# Side-chain recognition at a nanobody interface with a DUF3221 protein

The target is a DUF3221 domain-containing protein from Pontibacillus yanchengensis.

Target sequence: MKKLIPFILVAFVLGSCGQSSNQQEGIVALKKDDVNNLTEILLIPNTSEDEISNKNAEELEDMAKEEDGAYYHFPREEYKSLKIGNKIIVNWDGSQSSSDPPLRTAEKIKVVSN

Starting nanobody binder, numbered sequentially along the chain: QVQLVESGGGLVQAGGSLRLSCAASGITSSIVENGWYRQAPGKERELVAGIRVLSGRTYYADSVKGRFTISRDNAKNTVYLQMNSLKPEDTAVYYCAAVALLGRLVTYWGQGTQVTVSS

Computed backbone of the complex, before any changes:
């Protein structure tokens, strides 16, 4: 009689897939209001307010490229209290531009309490 | 509904210059980003340069930095690509793109203009 060899189900190593689909957490590094009833922010993951301080827009974009960050658009009249340095969680609709950092449309923004 | 019309392509010797234009019509107030892309035979379409309309920030592929400049005339809804110090490797069909926010982001493409750089 042959013994059944248990098939070892290798648990997938969950990589650094740090976000569910279409969600990103990070620090607001740039904010520009209102040319077309929109606000645009640059979100940089894996950083802090101190690390973005005193950096120019080019340097902040380079940080965003390295950290897989993005620009987000949302209606100007929403989230008016949002400031540079806030830590937030953004959900977006899955559409984005081909630029790097990409442009995305925010569906929901939650400010993370300190 | 955005329509894009490119112009300014052609044949040029290496080291020369060309200026591409892309005129937008339709719901142009919805445009939030413009770009220039190129596709050489047997290759995938690649980003060359982009501009965010709201901030005016520009982006370039590494292969064209310092040689190409994207700009936008907001009053004319026209985006330009100034191409200097052209190389045979820049030979491609160049496409204008516009990213519009129409409930969601939608990309519109021009039909393309041929740029040929001879040695």
């Amino acid at each position: 009689m042959k013994k059944l060899i248990p098939f070892i189900l290798v648990a997938f190593v969950l990589g650094s897939c740090g976000q569910s689909s279409n969600q990103q957490e990070g620090i607001v590094a740039l904010k520009k209001d209102d040319v077309n009833n929109l606000t645009e922010i640059l979100l940089i993951p894996n950083t802090s307010e101190d690390e973005i301080s005193n950096k120019n827009a080019e340097e902040l974009e380079d940080m965003a490229k390295e950290e897989d960050g993005a620009y987000y658009h949302f209606p100007r009249e929403e989230y008016k209290s949002l400031k540079i340095g806030n830590k937030i969680i953004v959900n977006w609709d899955g559409s984005q531009s081909s630029s790097d950092p990409p442009l995305r449309t925010a569906e929901k923004i939650k400010v993370v309490s300190n | 509904q955005v329509q894009l019309v490119e112009s300014g392509g052609g044949l040029v010797q290496a080291g020369g210059s060309l200026r591409l234009s892309c005129a937008a019509s339709g719901i142009t107030s919805s445009i939030v980003e413009n770009g220039w892309y190129r596709q050489a035979p047997g290759k995938e379409r690649e980003l060359v340069a982009g501009i965010r309309v709201l901030s005016g920030r520009t982006y370039y592929a590494d292969s064209v930095k310092g040689r190409f400049t994207i700009s936008r005339d907001n009053a004319k809804n026209t985006v330009y690509l100034q191409m200097n110090s052209l190389k045979p490797e820049d030979t491609a069909v160049y496409y204008c793109a516009a990213v519009a926010l129409l409930g969601r982001l939608v990309t519109y493409w021009g039909q393309g203009t041929q740029v040929t750089v001879s040695s």

Every structure and every effect on binding described here is predicted by computation, not measured.

## Design 1: Leu105Pro

Leu105, in the binder's CDR3, lies against target Ser95, Gln96, Leu103 and Arg104, and its backbone hydrogen-bonds to Ser95. Replacing it with proline is predicted to impair binding. No reliable placement emerges, plausibly because proline lacks both leucine's reach and a backbone NH.

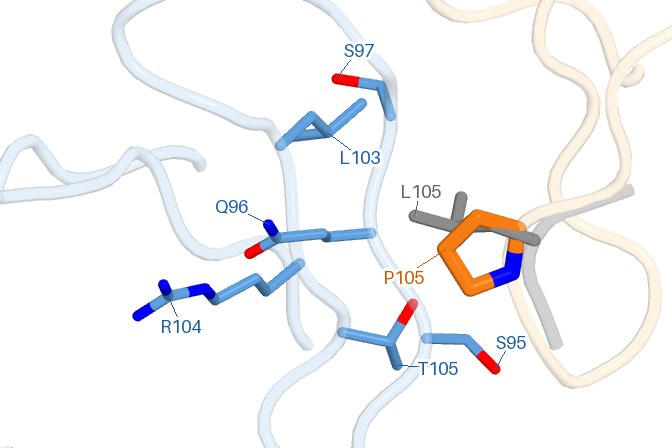
Leu105Pro near target Ser95, Gln96 and Leu103, with the old side chain gray, the new one orange and target residues blue. Throughout, dashed lines are the polar contacts of just the one model drawn; some don't hold up in repeat predictions, and the text doesn't count them.

## Design 2: Leu54Val

Leu54, in CDR2, rests on target Asp34 and Glu40. With valine here, the design is superior by the score and becomes the current lead. Val54 keeps both contacts and adds target His73, while binder Arg104 gains a hydrogen bond to the backbone of target Asp93. The shorter branched side chain probably seats more easily.

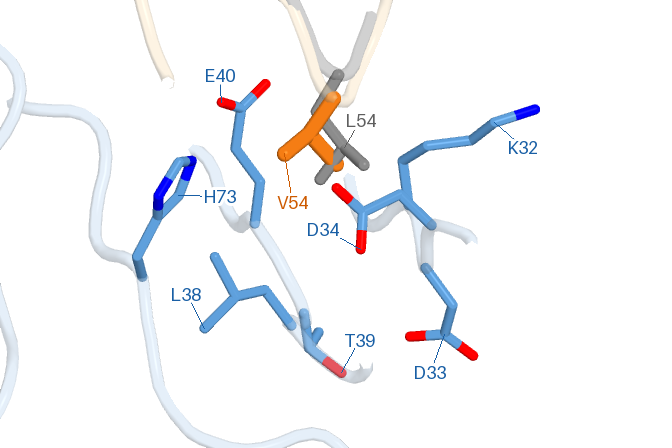
Leu54Val with target Asp34, Glu40 and His73.

## Design 3: Arg57Val

Arg57 of CDR2 lies along a target helix at Ala57 and forms a salt bridge with Glu61. The valine variant comes out behind in the prediction. Short and uncharged, it only grazes target Glu61 and Tyr71, and the lost ion pair is the likely cost.

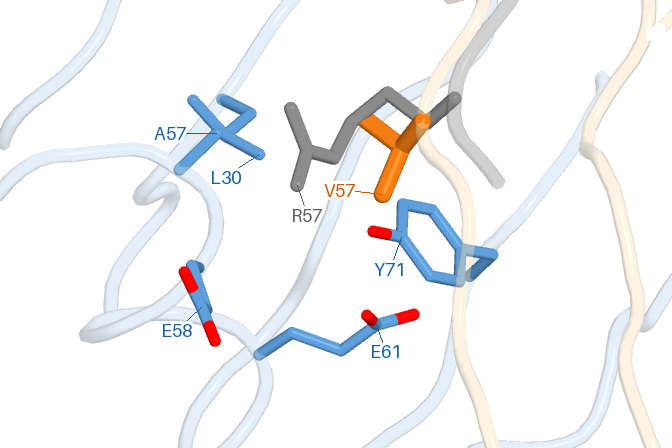
Arg57Val with target Ala57, Glu61 and Tyr71.

## Design 4: Arg52Leu, Ser55Leu, Tyr59Gln, Leu101Tyr

In CDR2, Arg52 touches target Tyr71 and hydrogen-bonds to Ser99 and the Pro101 backbone, Ser55 touches Lys32 and hydrogen-bonds to Glu40, and Tyr59 leans on Ser99. In CDR3, Leu101 meets target Leu38. Together, the edits are predicted to improve binding, and all pass into the current lead.

Leu52 sits against target Tyr71 and Leu103. Leu55 covers Lys31, Lys32, Glu40 and Tyr71, its backbone bonding to Glu40. Gln59 keeps the Ser99 contact and bonds to the Asp100 backbone, and Tyr101 meets His73 and Thr105. Binder Val32 and Val54 lose His73, and Arg104 loses its Asp93 bond. Greater nonpolar burial on the target's strands may explain the gain, though no single edit can be credited.

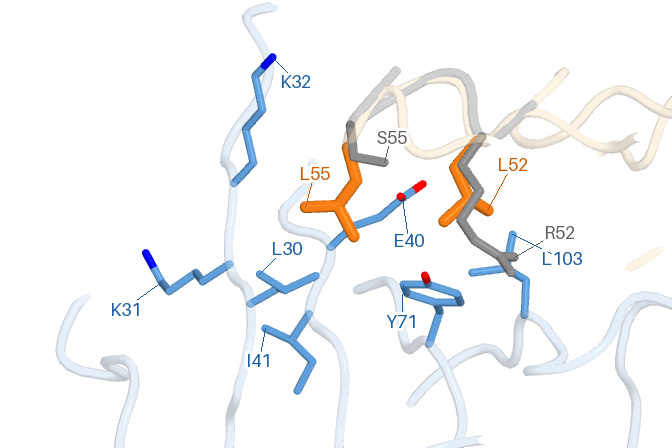
Arg52Leu and Ser55Leu with target Lys32, Glu40, Tyr71 and Leu103.

## Design 5: Leu52Val, Val54Trp, Leu55Tyr, Arg104Ser

Binder Leu52, Val54 and Leu55 together cover target Lys31, Lys32, Asp34, Glu40, Tyr71 and Leu103, while CDR3 Arg104 merely brushes Asp93 and Ser95. The variant is markedly inferior by the score. Val52 and Tyr55 lose target Tyr71, Trp54 extends to Asp33, and Ser104 makes little contact. Binder Arg57 gains a salt bridge to Glu40, but Glu33 loses its bond to Ser97. Redistributing bulk along CDR2 probably spoils its fit.

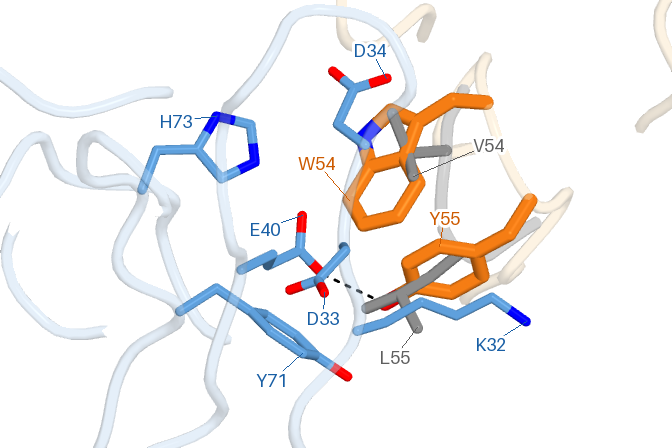
Leu55Tyr and Val54Trp with target Lys32, Asp34 and Glu40, the old binder laid onto the new pose.

## Design 6: Leu52Phe, Arg57Leu, Thr58Ala, Arg104Lys

Binder Leu52 contacts target Tyr71 and Leu103, and Arg57 pairs with Glu61; binder Thr58 and Arg104 only skim the surface. The combination is predicted to impair binding. Phe52 keeps leucine's partners, and Ala58 and Lys104 remain peripheral. Leu57 retains target Ala57 but cannot form the salt bridge, a plausible cause that this design does not isolate.

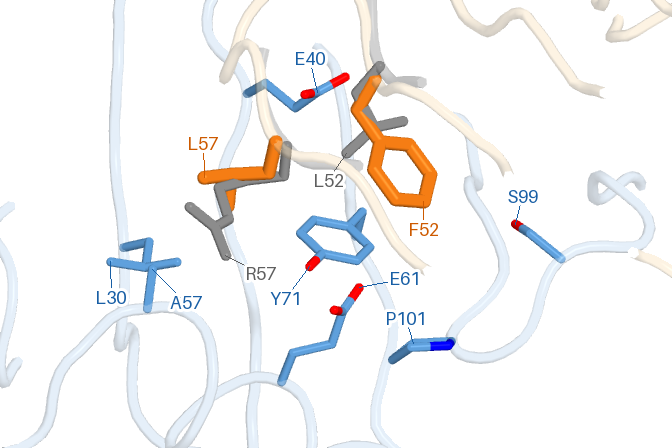
Leu52Phe and Arg57Leu with target Ala57, Glu61 and Tyr71.

## Design 7: Val32Ile, Leu52His, Arg104Val, Leu105Lys

Val32 of CDR1 and Leu52 both touch target Leu103. Binder Arg104 is peripheral, and Leu105 holds Ser95, Gln96 and the target's Arg104. This design falls far behind in the prediction, and its position on the target is uncertain. Histidine and lysine bring polarity to nonpolar contacts, and lysine could repel target Arg104, but the causes cannot be separated.

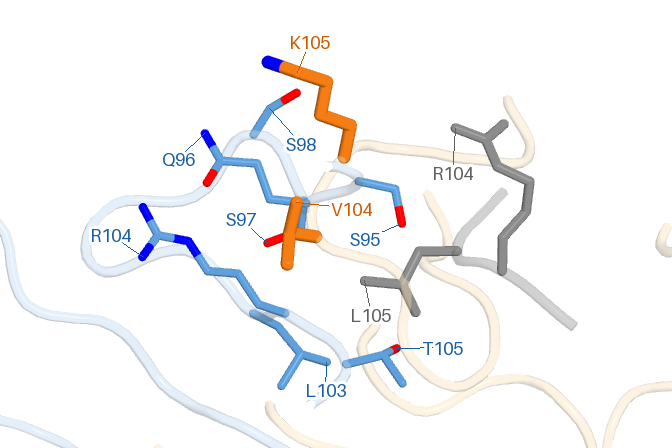
Leu105Lys and Arg104Val near target Ser95, Gln96 and Arg104, the variant laid onto the earlier design's pose.

## Design 8: Val54Trp

Binder Val54 fits against target Lys32, Asp34 and Glu40. Tryptophan alone is predicted to impair binding severely. Yet it hydrogen-bonds to Asp34, reaches Val35 and bonds through its backbone to Lys32. These contacts do not explain the loss; the ring may be too bulky to sit comfortably.

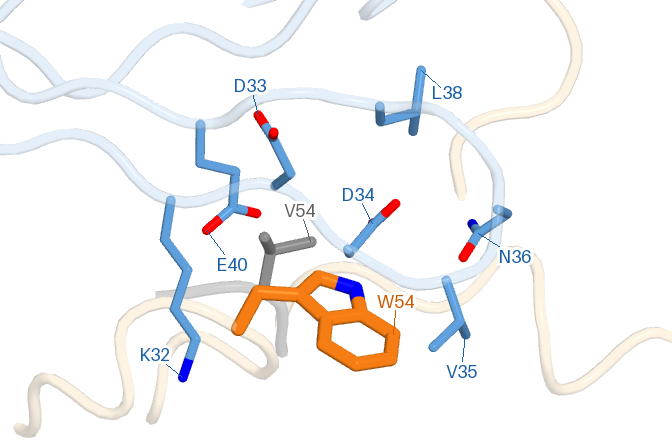
Val54Trp with target Lys32, Asp34, Val35 and Glu40.

## Design 9: Val54Phe, Leu55Ser, Gln59Tyr, Tyr101Phe

Binder Val54 and Leu55 share target Lys32 and Glu40, Gln59 bonds to the Asp100 backbone, and Tyr101 touches His73 and Thr105. By the score, the variant is greatly inferior. It yields no dependable model of the complex. Another ring at 54 and the loss of leucine's surface at 55 are both suspects.

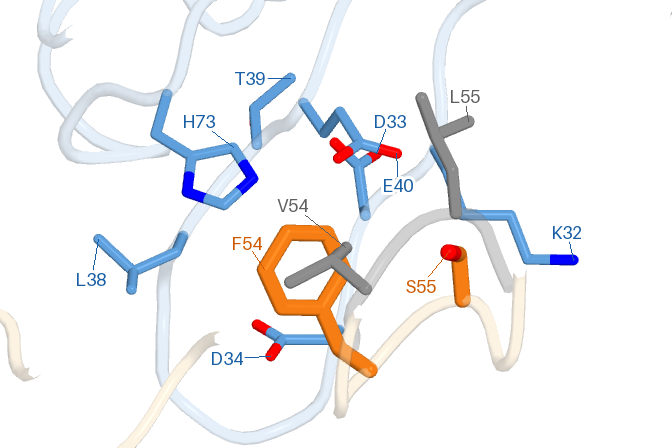
Val54Phe and Leu55Ser near target Lys32, Asp34 and Glu40.

## Design 10: Leu55Phe

Binder Leu55 spans target Lys31, Lys32, Glu40 and Tyr71, with a hydrogen bond from its backbone to Glu40. Phenylalanine comes out behind in the prediction. The ring adds target Leu30 and Ile41, but the hydrogen bond disappears, suggesting that the extra bulk displaces the binder's backbone.

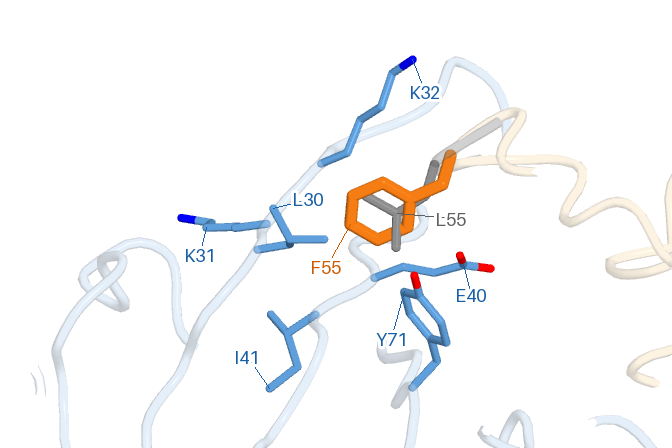
Leu55Phe with target Leu30, Glu40, Ile41 and Tyr71.

## Design 11: Val54Leu

This edit restores the starting residue where binder Val54 meets target Lys32, Asp34 and Glu40. It is inferior by the score. Leucine also reaches Asp33 and Thr39, so wider contact again brings no benefit. In agreement with design 2, the site seems to prefer valine's compact shape.

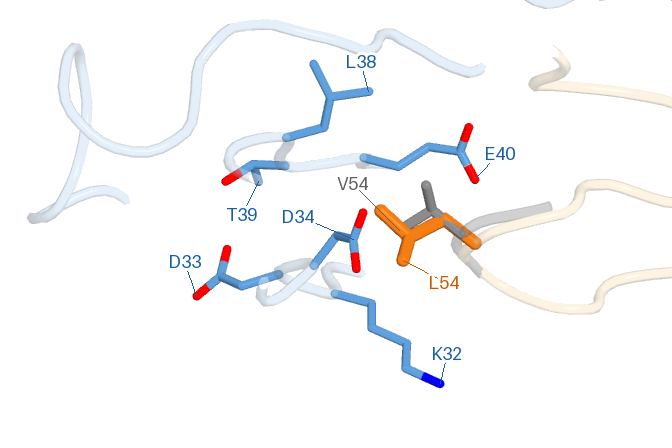
Val54Leu with target Asp33, Asp34, Thr39 and Glu40.

## Design 12: Tyr101Arg

Binder Tyr101 lies against target His73 and Thr105. Arginine leaves predicted binding essentially unchanged, and the current lead keeps tyrosine. Arg101 retains only His73, while binder Val32 regains His73 and Arg104 engages Asp93 and Ser95. These shifts may offset one another.

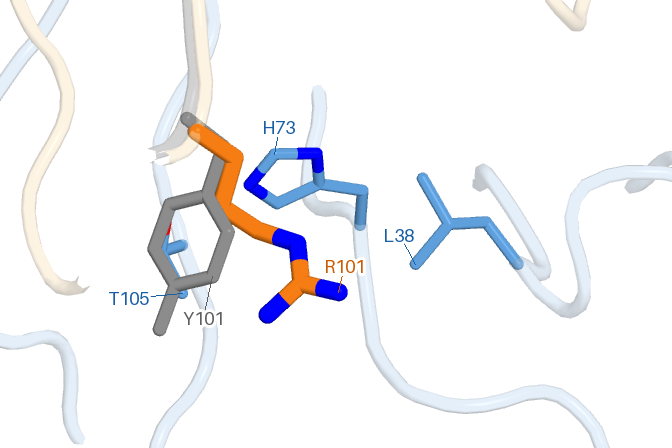
Tyr101Arg with target Leu38, His73 and Thr105.

## Design 13: Val99Ala

Val99 of CDR3 rests on Ser97 in a target loop. Trimming it to alanine is predicted to impair binding. Ala99 makes no lasting contact, so valine's methyl groups probably fill useful space against the loop.

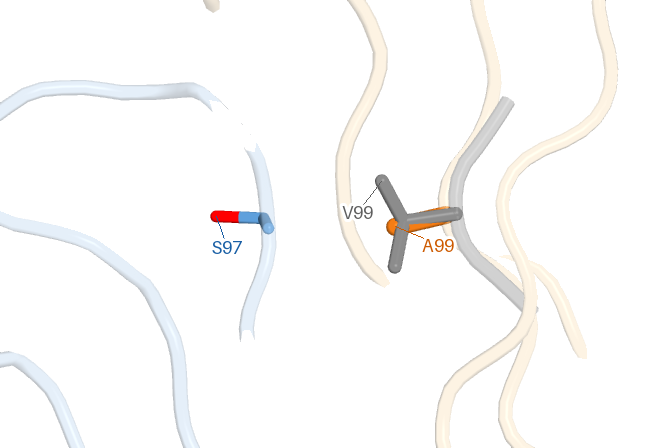
Val99Ala with target Ser97.

## Design 14: Leu55Phe, Arg57Lys, Gln59Gly, Leu105Ile

Binder Leu55 bonds to target Glu40, Arg57 to Glu61, Gln59 to the Asp100 backbone and Leu105 to Ser95. The variant comes out far behind in the prediction, and the binder shifts on the target. Lys57 keeps the salt bridge but approaches the like-charged target Lys65. Phe55 and Ile105 lose their backbone hydrogen bonds, and Gly59 loses contact. Weakening several anchors at once probably accounts for the drop.

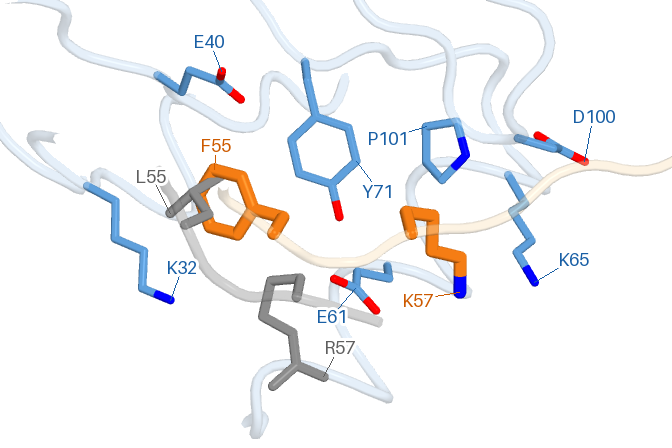
Leu55Phe and Arg57Lys with target Glu40, Glu61, Lys65 and Tyr71.

## Design 15: Glu33Asn

Glu33 of CDR1 hydrogen-bonds to target Ser97 and Ser99. With asparagine, the design is inferior by the score. Both bonds vanish, as does the contact between binder framework Tyr37 and target Ser98. The shorter, neutral amide apparently cannot hold the serine hydroxyls as a carboxylate does.

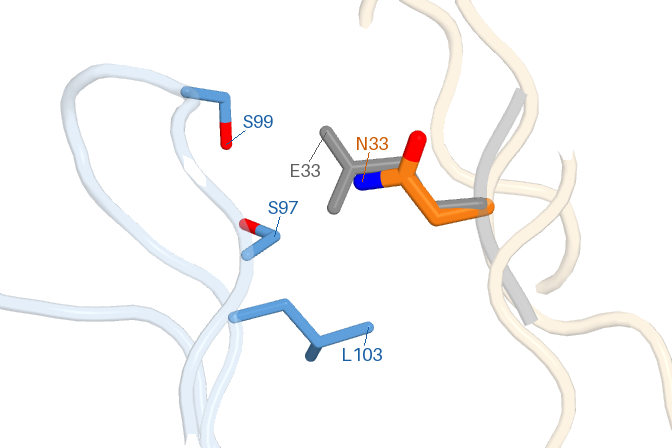
Glu33Asn with target Ser97, Ser99 and Leu103.

## Design 16: Val54Ser

Binder Val54 presents its methyl groups to target Lys32, Asp34 and Glu40. Serine is predicted to impair binding sharply. It still touches Asp34 and Glu40 and bonds through its backbone to Lys32, so the contacts alone explain little. Smallness is apparently not enough: the site may need nonpolar bulk against the carbon portions of these charged residues.

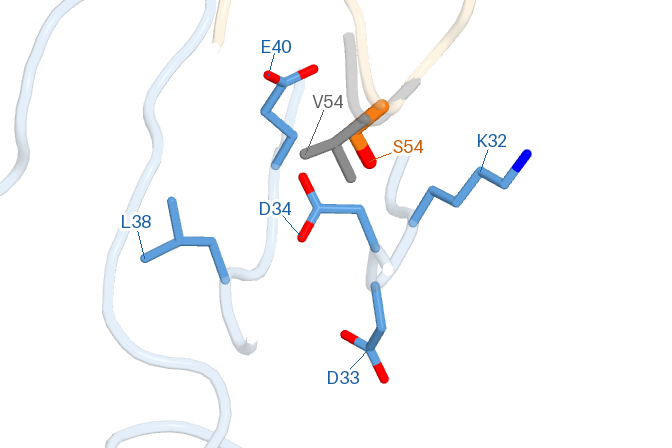
Val54Ser with target Lys32, Asp34 and Glu40.

## Design 17: Arg57Pro

Binder Arg57 reaches the target helix at Ala57 and Glu61. Proline puts the design far behind in the prediction. It touches only target Tyr71, and the salt bridge is gone. Proline's constraint on the CDR2 backbone may add to that loss.

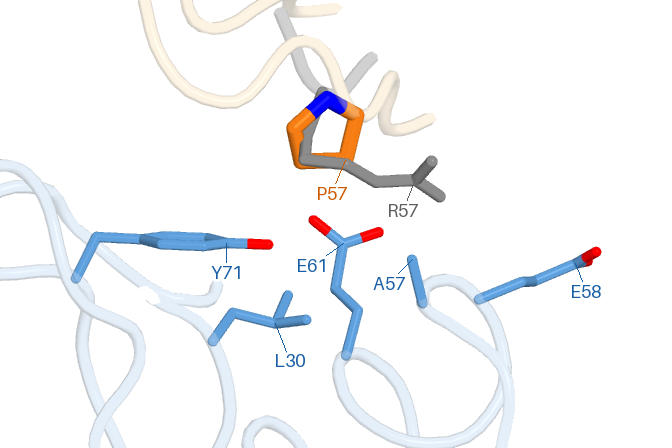
Arg57Pro with target Ala57, Glu61 and Tyr71.

## Design 18: Val32Leu

Binder Val32 touches target Leu103. Leucine is superior by the score, and this design becomes the current lead. Leu32 spans target His73 and Leu103, and binder Leu105 regains Leu103. Binder Gln59 trades its Ser99 contact for a bond to the Pro101 backbone. The longer side chain probably fills this largely nonpolar patch more completely.

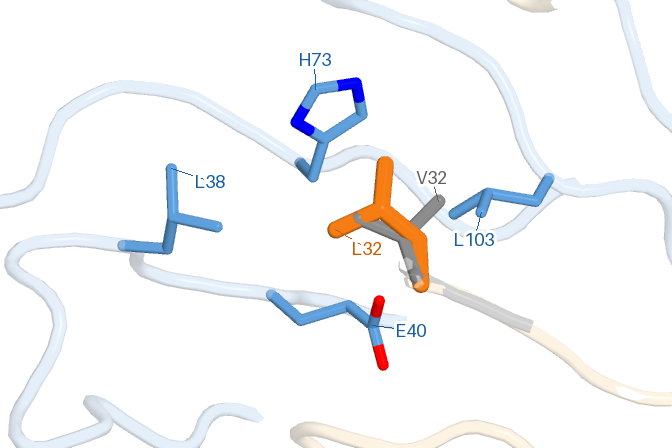
Val32Leu with target Leu38, His73 and Leu103.

## What the target asks of a binder

Design 18 is the best overall, far superior to the start by the score, and its interface is modelled with confidence. It carries Val32Leu, Arg52Leu, Leu54Val, Ser55Leu, Tyr59Gln and Leu101Tyr.

Final sequence: QVQLVESGGGLVQAGGSLRLSCAASGITSSILENGWYRQAPGKERELVAGILVVLGRTQYADSVKGRFTISRDNAKNTVYLQMNSLKPEDTAVYYCAAVAYLGRLVTYWGQGTQVTVSS

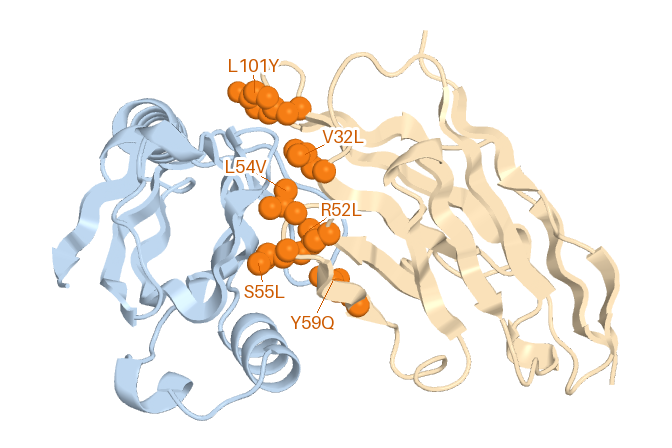
The final complex, with the target pale blue, the binder pale orange and side chains that differ from the start as orange spheres.

On the target's strands, the predictions favor well-sized aliphatic side chains: binder Leu32 against His73 and Leu103, Val54 against Asp34 and Glu40, and Leu55 across Lys31, Lys32, Glu40 and Tyr71. Leu52 suits the same surface, though it is never tested alone.

Along the target's serine-rich loop, they favor binder Glu33 bonding to Ser97 and Ser99, Val99 covering Ser97, and Leu105 with its backbone bond to Ser95. Gln59 adds bonds to the loop's backbone, with unproven individual value. At the helix, they favor binder Arg57 paired with Glu61. Binder position 101 tolerates either tyrosine or arginine.

The predictions weigh against proline at binder positions 57 and 105, loss of charge at 33 or 57, alanine at 99, phenylalanine at 55, and either larger side chains or serine at 54. On this target, they favor close fit and intact polar anchors over simply touching more residues.